Reading a Binder Interface on a Prophage Protein, One Design at a Time

Our target is a prophage protein, or possibly one domain of it, and its binding site poses a mixed chemical problem. Positively charged side chains sit beside greasy loops, a few acids lie toward one edge, and stretches of backbone are open to hydrogen bonding. A binder must satisfy charge, grease and polarity together. The structures and the binding outcomes I describe are all output from a structure prediction model; nothing here was measured.

Target sequence: MYVKGKTVVNQLNFLASEKVTSFTQTVDNTNYNVQTDDLGHKIIPAGTIYPTNDAKAIGVTYNEVDVTNGKQPVAVIQEGWVLGQRLPVAPSADAIKAMTAIHFKDIDALTAAQDGQV

Starting binder sequence: NEFYEYLAEDAAFALYFLDRGYLSEGQRRWKIRNLRRIADELEREARREGDEEAREVLREVAAMRRLVERLEAHVGDAAEIRRLVRRYLAQ

The starting binder is a bundle of helices. In the model, its helix 1 lies near target residue R86, helix 2 crosses the loop from Q85 to A90, and the turn between them holds Y22 against Q35 and P45. This is our first template. Each design changes the current template, which is replaced only when a design is predicted to do better.

1. We begin with F13I/Q27R/K31Y. In the template, F13 packs against target L12, N13 and R86, Q27 touches V89, and K31 hydrogen-bonds to the backbone of Q85 and L87 while resting on P88. The F13I/Q27R/K31Y variant is predicted to engage the target less strongly than the template, which stays. The model gives no reliable placement, so new contacts can't be read. One possible factor is that tyrosine lacks the lysine's charged amine.

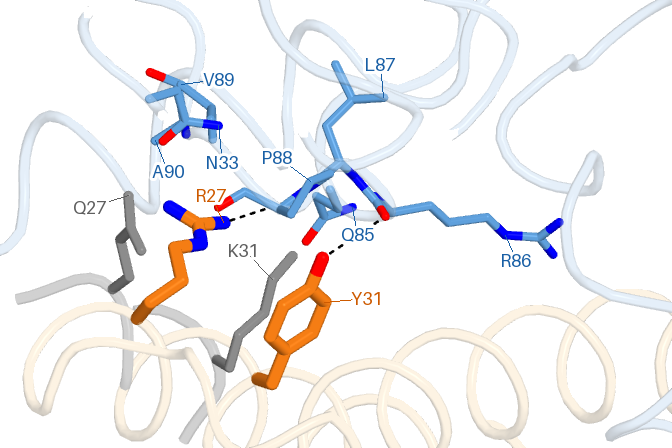
Close-up of Q27R and K31Y, old side chains gray, new ones orange, and target residues including Q85, L87, P88 and V89 blue. Each close-up shows one of several predicted models, with close polar atoms joined by dashes; the discussion ignores those that don't recur across predictions.

2. Next comes D10L/F13L/R37Q. D10 forms a salt bridge with R86, F13 packs as before, and R37 hydrogen-bonds to Q85. With D10L/F13L/R37Q in place, predicted binding is far weaker than for the template, so we keep the template. Again there is no dependable pose. Leucine at 10 can't pair with the charge on R86, which may contribute, but three mutations share the result.

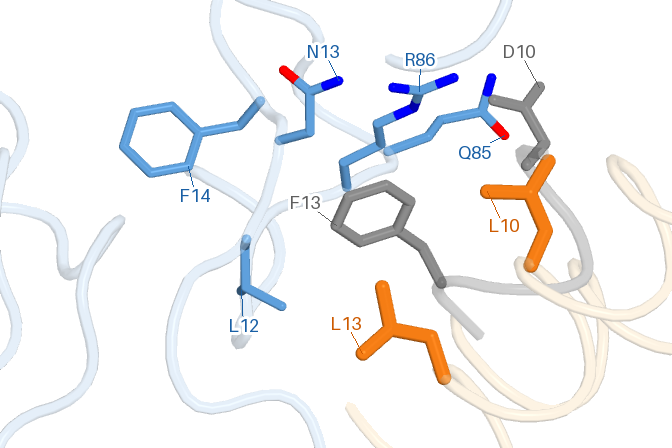
Close-up of F13L and D10L, with target residues L12, N13, F14, Q85 and R86.

3. Now F13I/K31W, which alters the aromatic contact with L12, N13 and R86 and the lysine that reaches the backbone of Q85 and L87. With F13I/K31W in place, the binder is predicted to underperform the template by a wide margin. The template is unchanged. No trustworthy contacts emerge; tryptophan's bulk and lack of charge make it a poor stand-in for lysine, though F13I may matter too.

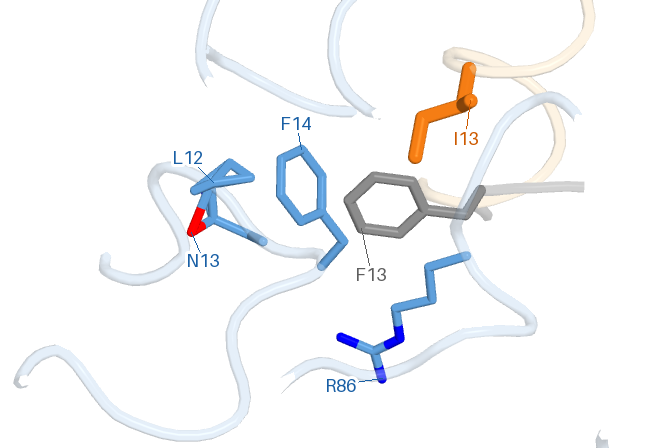
Close-up of F13I, the variant laid onto the earlier design's pose, with target residues L12, N13, F14 and R86.

4. Here we have R20Q/K31E. R20 forms a salt bridge with target E64, and K31 makes the backbone hydrogen bonds we have already met. R20Q/K31E is worth a look, because it is predicted to impair binding severely. The template stays. The pose is too uncertain to show replacement contacts, but glutamine has no charge to pair with E64, and K31E reverses a charge. Either could be involved.

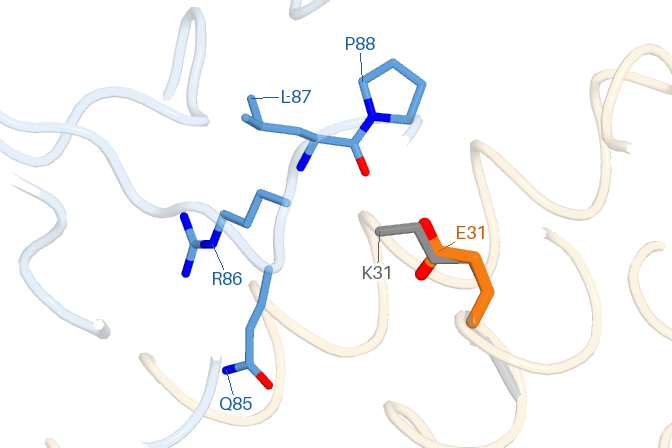
Close-up of K31E, the variant laid onto the earlier design's pose, with target residues Q85, R86, L87 and P88.

5. The next design is Q27N/R33N/N34T. Q27 packs on V89, R33 packs on G116 and hydrogen-bonds to its backbone, and N34 only grazes Q85. Q27N/R33N/N34T in the binder: likely on par with the template, which we retain. N27 keeps V89, N33 has only slight contact with G116 and Q117, and T34 still grazes Q85. Elsewhere, E60 gains a hydrogen bond to the backbone of V3, which may offset what R33 gives up.

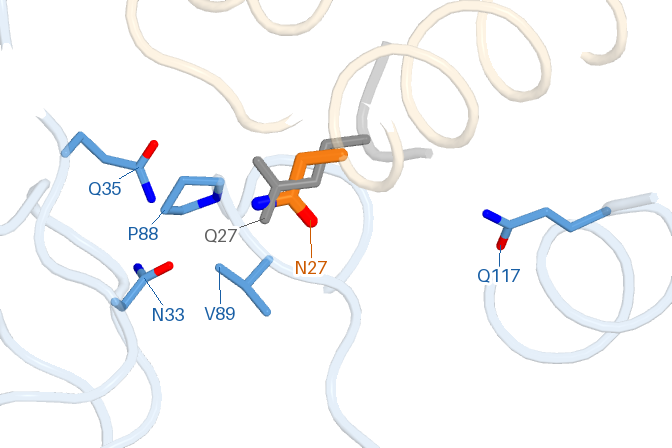
Close-up of Q27N, with target residues N33, Q35, P88, V89 and Q117.

6. Consider D10S/W30R. D10 pairs with R86, while W30 packs across Q85, P88, V89 and A90. According to the structural model, D10S/W30R decreases binding to the target, and the template remains. The new contacts are unresolved. A plausible reason is the exchange of a broad aromatic surface for a charged chain over a mostly greasy patch, though the loss of the acid at 10 can't be separated from it.

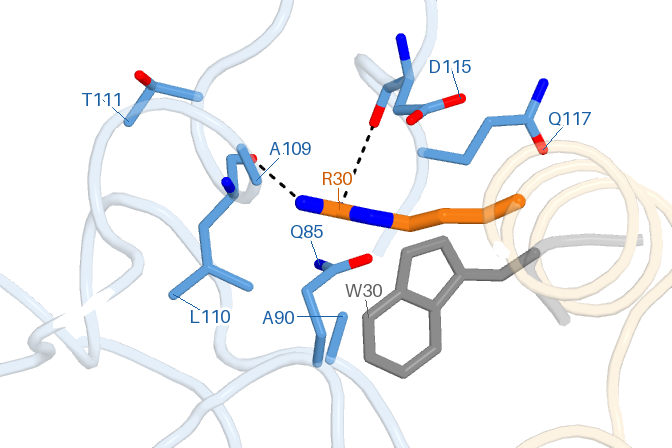
Close-up of W30R, with target residues including Q85, A90, L110 and Q117.

7. We turn to F13L/R33S. F13 touches L12, N13 and R86; R33 meets G116. The F13L/R33S variant is predicted to engage the target more strongly than the template, and it becomes the new template. L13 packs on N13, F14 and R86, while S33 has no lasting contact. D10 now packs on R86, and Y22 adds I43 and a hydrogen bond to E64. Perhaps leucine keeps the greasy contact with less bulk, but the two mutations share the credit.

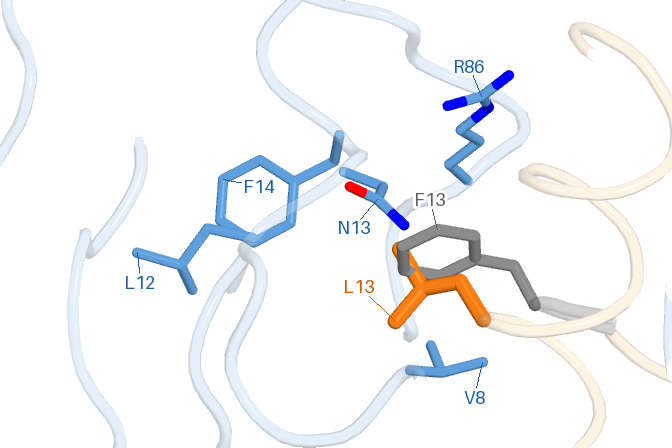
Close-up of F13L, with target residues V8, L12, N13, F14 and R86.

8. On this template we try A12P/Y16F/E56I. A12 packs on K6, Y16 packs on V9, and E56 lightly touches M1 and Y2. With A12P/Y16F/E56I in place, predicted binding is far weaker than for the template, which stays. P12 and I56 lose their contacts, and F16 only skims V8 and V9. E5 gains a salt bridge with R86, but Y6 loses its backbone hydrogen bond there. Proline generally disrupts helices, so A12P is a likely contributor.

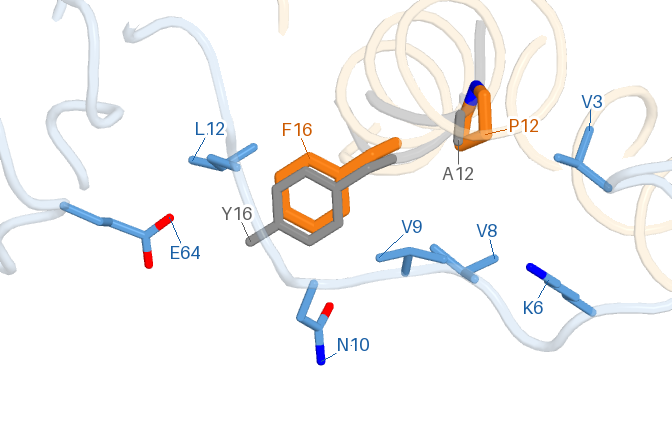
Close-up of Y16F and A12P, with target residues including V3, K6, V8 and V9.

9. Now Y22S/E56L. Y22 packs on Q35, D37, I43 and P45 and hydrogen-bonds to E64; E56 has its faint contact with M1 and Y2. With Y22S/E56L in place, the binder is predicted to underperform the template, so nothing carries forward. S22 keeps Q35 and hydrogen-bonds to the backbone of T36, but the rest goes. L56 finds nothing, and E60 loses V3. Serine is probably too small to replace tyrosine's reach.

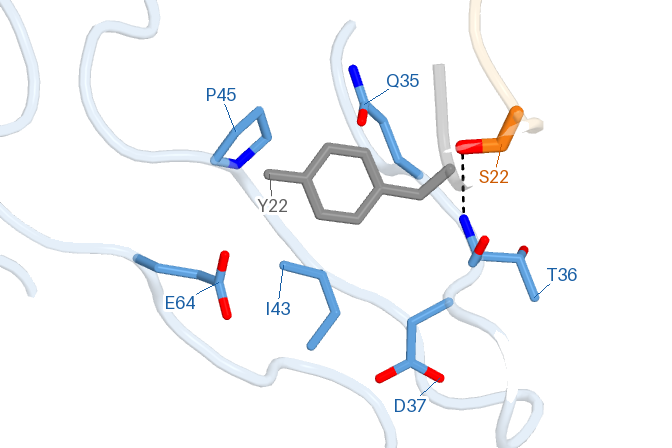
Close-up of Y22S, with target residues Q35, T36, D37, I43, P45 and E64.

10. This design is R37S/E53V. R37 packs on and hydrogen-bonds to Q85, and E53 does the same with Y2. R37S/E53V is worth a look, because it is predicted to impair binding. The template holds. Both positions lose their target contacts, and E60 drops its hydrogen bond to the backbone of V3. Valine's side chain can't hydrogen-bond, which fits the loss at Y2, but the design doesn't isolate either change.

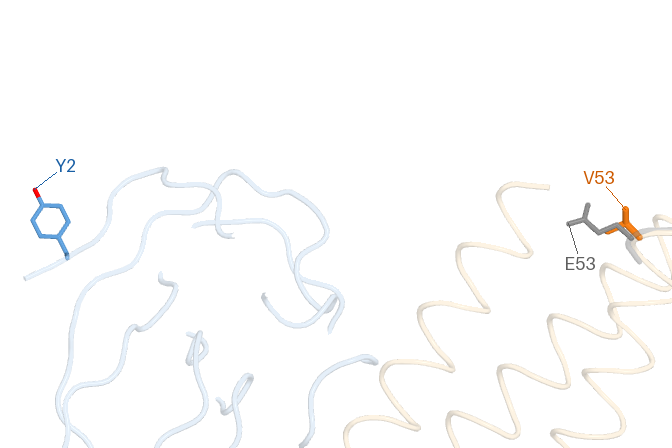
Close-up of E53V, with target residue Y2.

11. Next, L13Y/E53L/M64Y. L13 packs on N13, F14 and R86, E53 holds Y2, and M64 lightly meets V3. L13Y/E53L/M64Y in the binder: likely a far poorer binder than the template, which we keep. Y13 actually reaches V9, L12, N13 and R86, and hydrogen-bonds to the backbone of N13. But L53 and Y64 make no lasting contact, and Y22 loses D37 and I43. Tyrosine's extra size at 13 may come at a cost elsewhere.

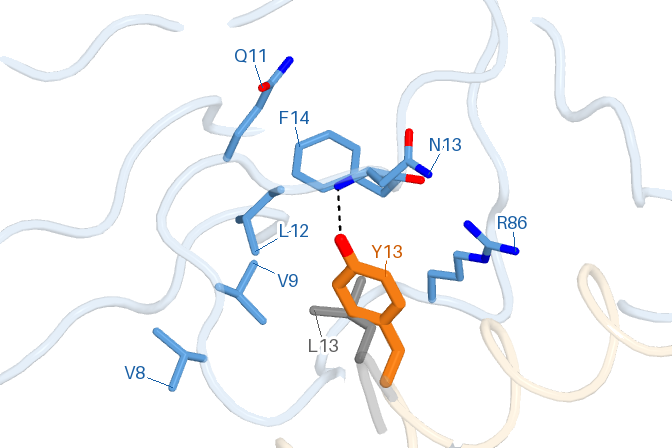
Close-up of L13Y, with target residues including V9, L12, N13, F14 and R86.

12. We return to the turn with Y22W/E53G. Y22 has its packing contacts and its hydrogen bond to E64; E53 engages Y2. According to the structural model, Y22W/E53G greatly decreases binding to the target, and the template stands. W22 still packs on Q35, D37 and P45, but loses I43 and E64. G53 has no side chain to reach Y2. Tryptophan is aromatic but lacks tyrosine's hydroxyl, a possible part of the problem.

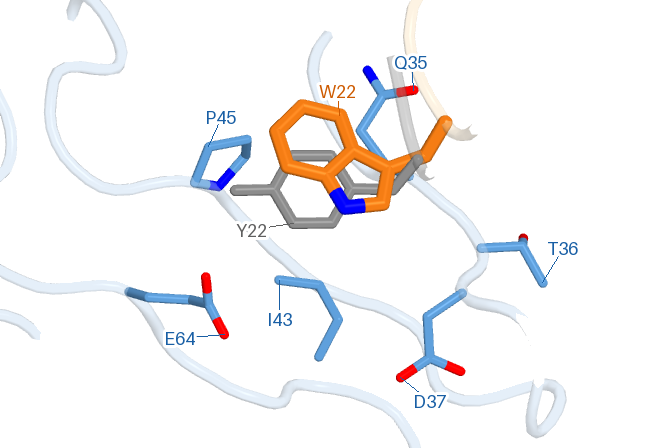
Close-up of Y22W, with target residues Q35, T36, D37, I43, P45 and E64.

13. Here is D10Y/K31R/E60Y. D10 packs on R86, K31 hydrogen-bonds to the backbone of Q85, R86 and L87, and E60 packs on M1 while hydrogen-bonding to the backbone of V3. The D10Y/K31R/E60Y variant is predicted to engage the target far less strongly than the template, which remains. No pose is reliable enough to read. K31R preserves charge, so the loss of two acids is a reasonable suspicion, not a demonstrated cause.

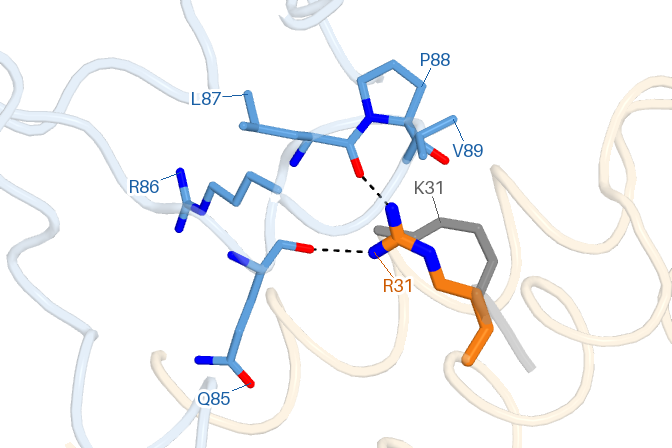
Close-up of K31R, with target residues Q85, R86, L87, P88 and V89.

14. E9K/Q91R follows. E9 forms a salt bridge with R86, and the backbone of Q91 hydrogen-bonds to K4. With E9K/Q91R in place, predicted binding is weaker than for the template, so we leave the template alone. K9 and R91 retain only marginal contact with R86 and K4, and E53 and E60 lose contacts with Y2 and V3. Both mutations place positive charge near positive charge, so repulsion is a likely reason.

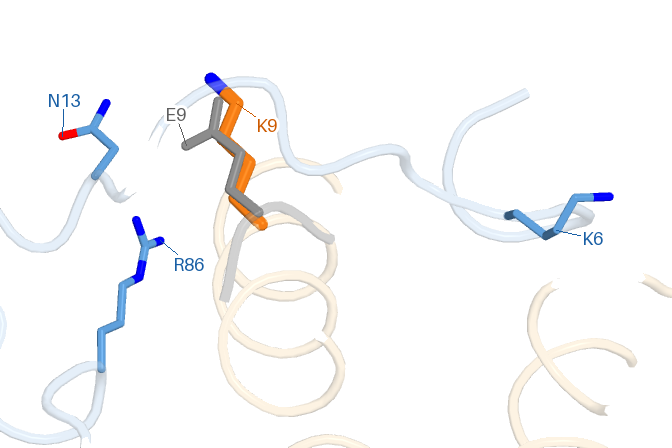
Close-up of E9K, with target residues K6, N13 and R86.

15. Now D10T/A12E/Q27N. D10 packs on R86, A12 on K6, and Q27 hydrogen-bonds to N33. With D10T/A12E/Q27N in place, the binder is predicted to outperform the template, and it becomes the new one. T10 hydrogen-bonds to and packs on R86, E12 covers V3 and K6, and N27 keeps N33 while adding V89. R37 trades its hydrogen bond with Q85 for packing on A113. An acid near K6 is favorable in charge, but the gain belongs to the trio.

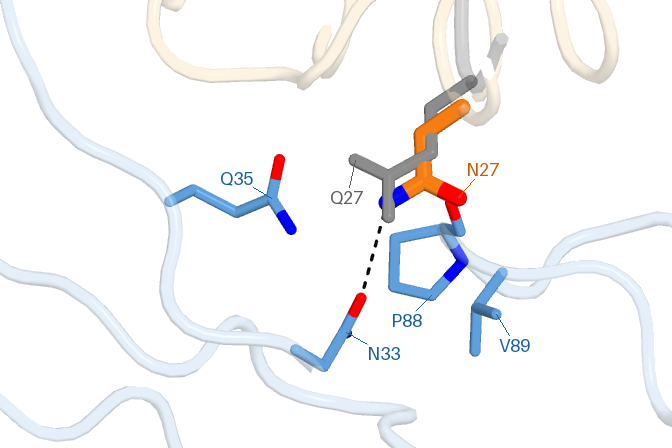
Close-up of Q27N, with target residues N33, Q35, P88 and V89.

16. From there, E12A/L13F/Y22F. E12 packs on V3 and K6, L13 on N13, F14 and R86, and Y22 has its wide set of contacts plus E64. E12A/L13F/Y22F is worth a look, because it is predicted to impair binding severely. The template stays. A12 merely grazes L12, and F13 adds L12, but F22 keeps only Q35. N27 and W30 also lose hydrogen bonds. Phenylalanine has no hydroxyl to bond with E64, one likely factor among three changes.

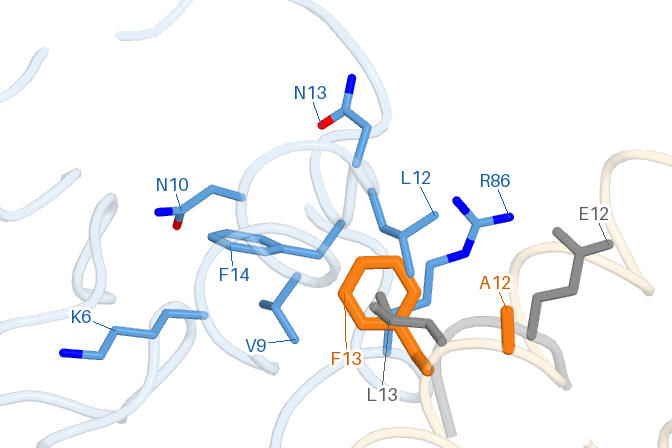
Close-up of L13F and E12A, with target residues including K6, L12, N13, F14 and R86.

17. L23N/K31S changes two neighboring regions. L23 makes slight contact with Q35 and P88; K31 hydrogen-bonds to the backbone of Q85 and L87. L23N/K31S in the binder: likely on par with the template, which we retain. N23 makes a backbone hydrogen bond to Q35, and its side chain bonds to the backbone of T36. S31 has no stable contact, while W30 gains P88 and a hydrogen bond to the backbone of V89. The new polar contacts may compensate for the lost lysine.

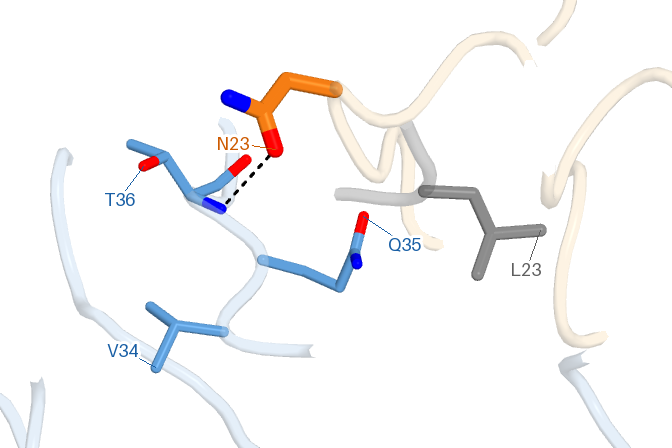
Close-up of L23N, the old binder laid onto the new pose, with target residues V34, Q35 and T36.

18. Finally, Y22R/G26N. Y22 packs on Q35, D37, I43 and P45 and hydrogen-bonds to E64; G26 has no steady contact. According to the structural model, Y22R/G26N greatly decreases binding to the target, so the template remains. R22 packs on Q35, T36 and D37, but I43, P45 and E64 are lost. N26 only brushes Q117, and S24, N27 and W30 lose hydrogen bonds. Arginine lacks tyrosine's aromatic ring, which may explain the poorer packing.

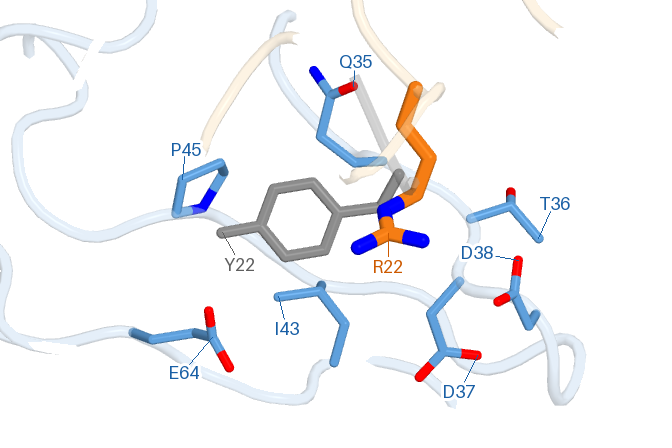
Close-up of Y22R, with target residues including Q35, D37, I43, P45 and E64.

The best design overall is therefore the one from paragraph 15. It carries D10T, A12E, F13L, Q27N and R33S, and is predicted to bind far better than the starting binder.

Final binder sequence: NEFYEYLAETAELALYFLDRGYLSEGNRRWKISNLRRIADELEREARREGDEEAREVLREVAAMRRLVERLEAHVGDAAEIRRLVRRYLAQ

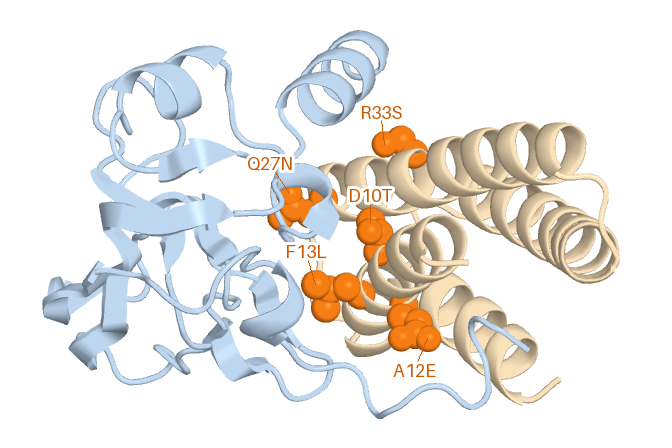
The whole final complex, target pale blue and binder pale orange, with the side chains that differ from the start as orange spheres.

So what does this target want from a binder? Around R86, the predictions favor an acid at 9 and a small polar residue, threonine, at 10. D10S came with the loss of W30, so it says little about serine. Glutamate at 12 suits the neighborhood of V3 and K6, and proline there is best avoided. At 13, leucine appears in both improved designs; isoleucine, tyrosine and a return to phenylalanine all appear in weaker ones, always with other changes.

At the turn, keep Y22. Serine, tryptophan, phenylalanine and arginine all lose the hydrogen bond to E64, and every design carrying them is predicted to be weaker, though each had a partner mutation. R20 offers a matching charge for E64. On helix 2, a broad aromatic at 30 suits the greasy loop, and asparagine at 27 is well tolerated. K31 makes useful backbone contacts, but K31S alongside L23N held level, so lysine may not be essential. R33 looks dispensable.

On helix 3, the predictions favor keeping E53 and E60 near the target's first residues, with the caveat that neither was tested alone. Above all, avoid placing positive charge against R86 or K4, and don't judge a mutation by its own contacts alone: L13Y gained several, yet its design was predicted to be far weaker.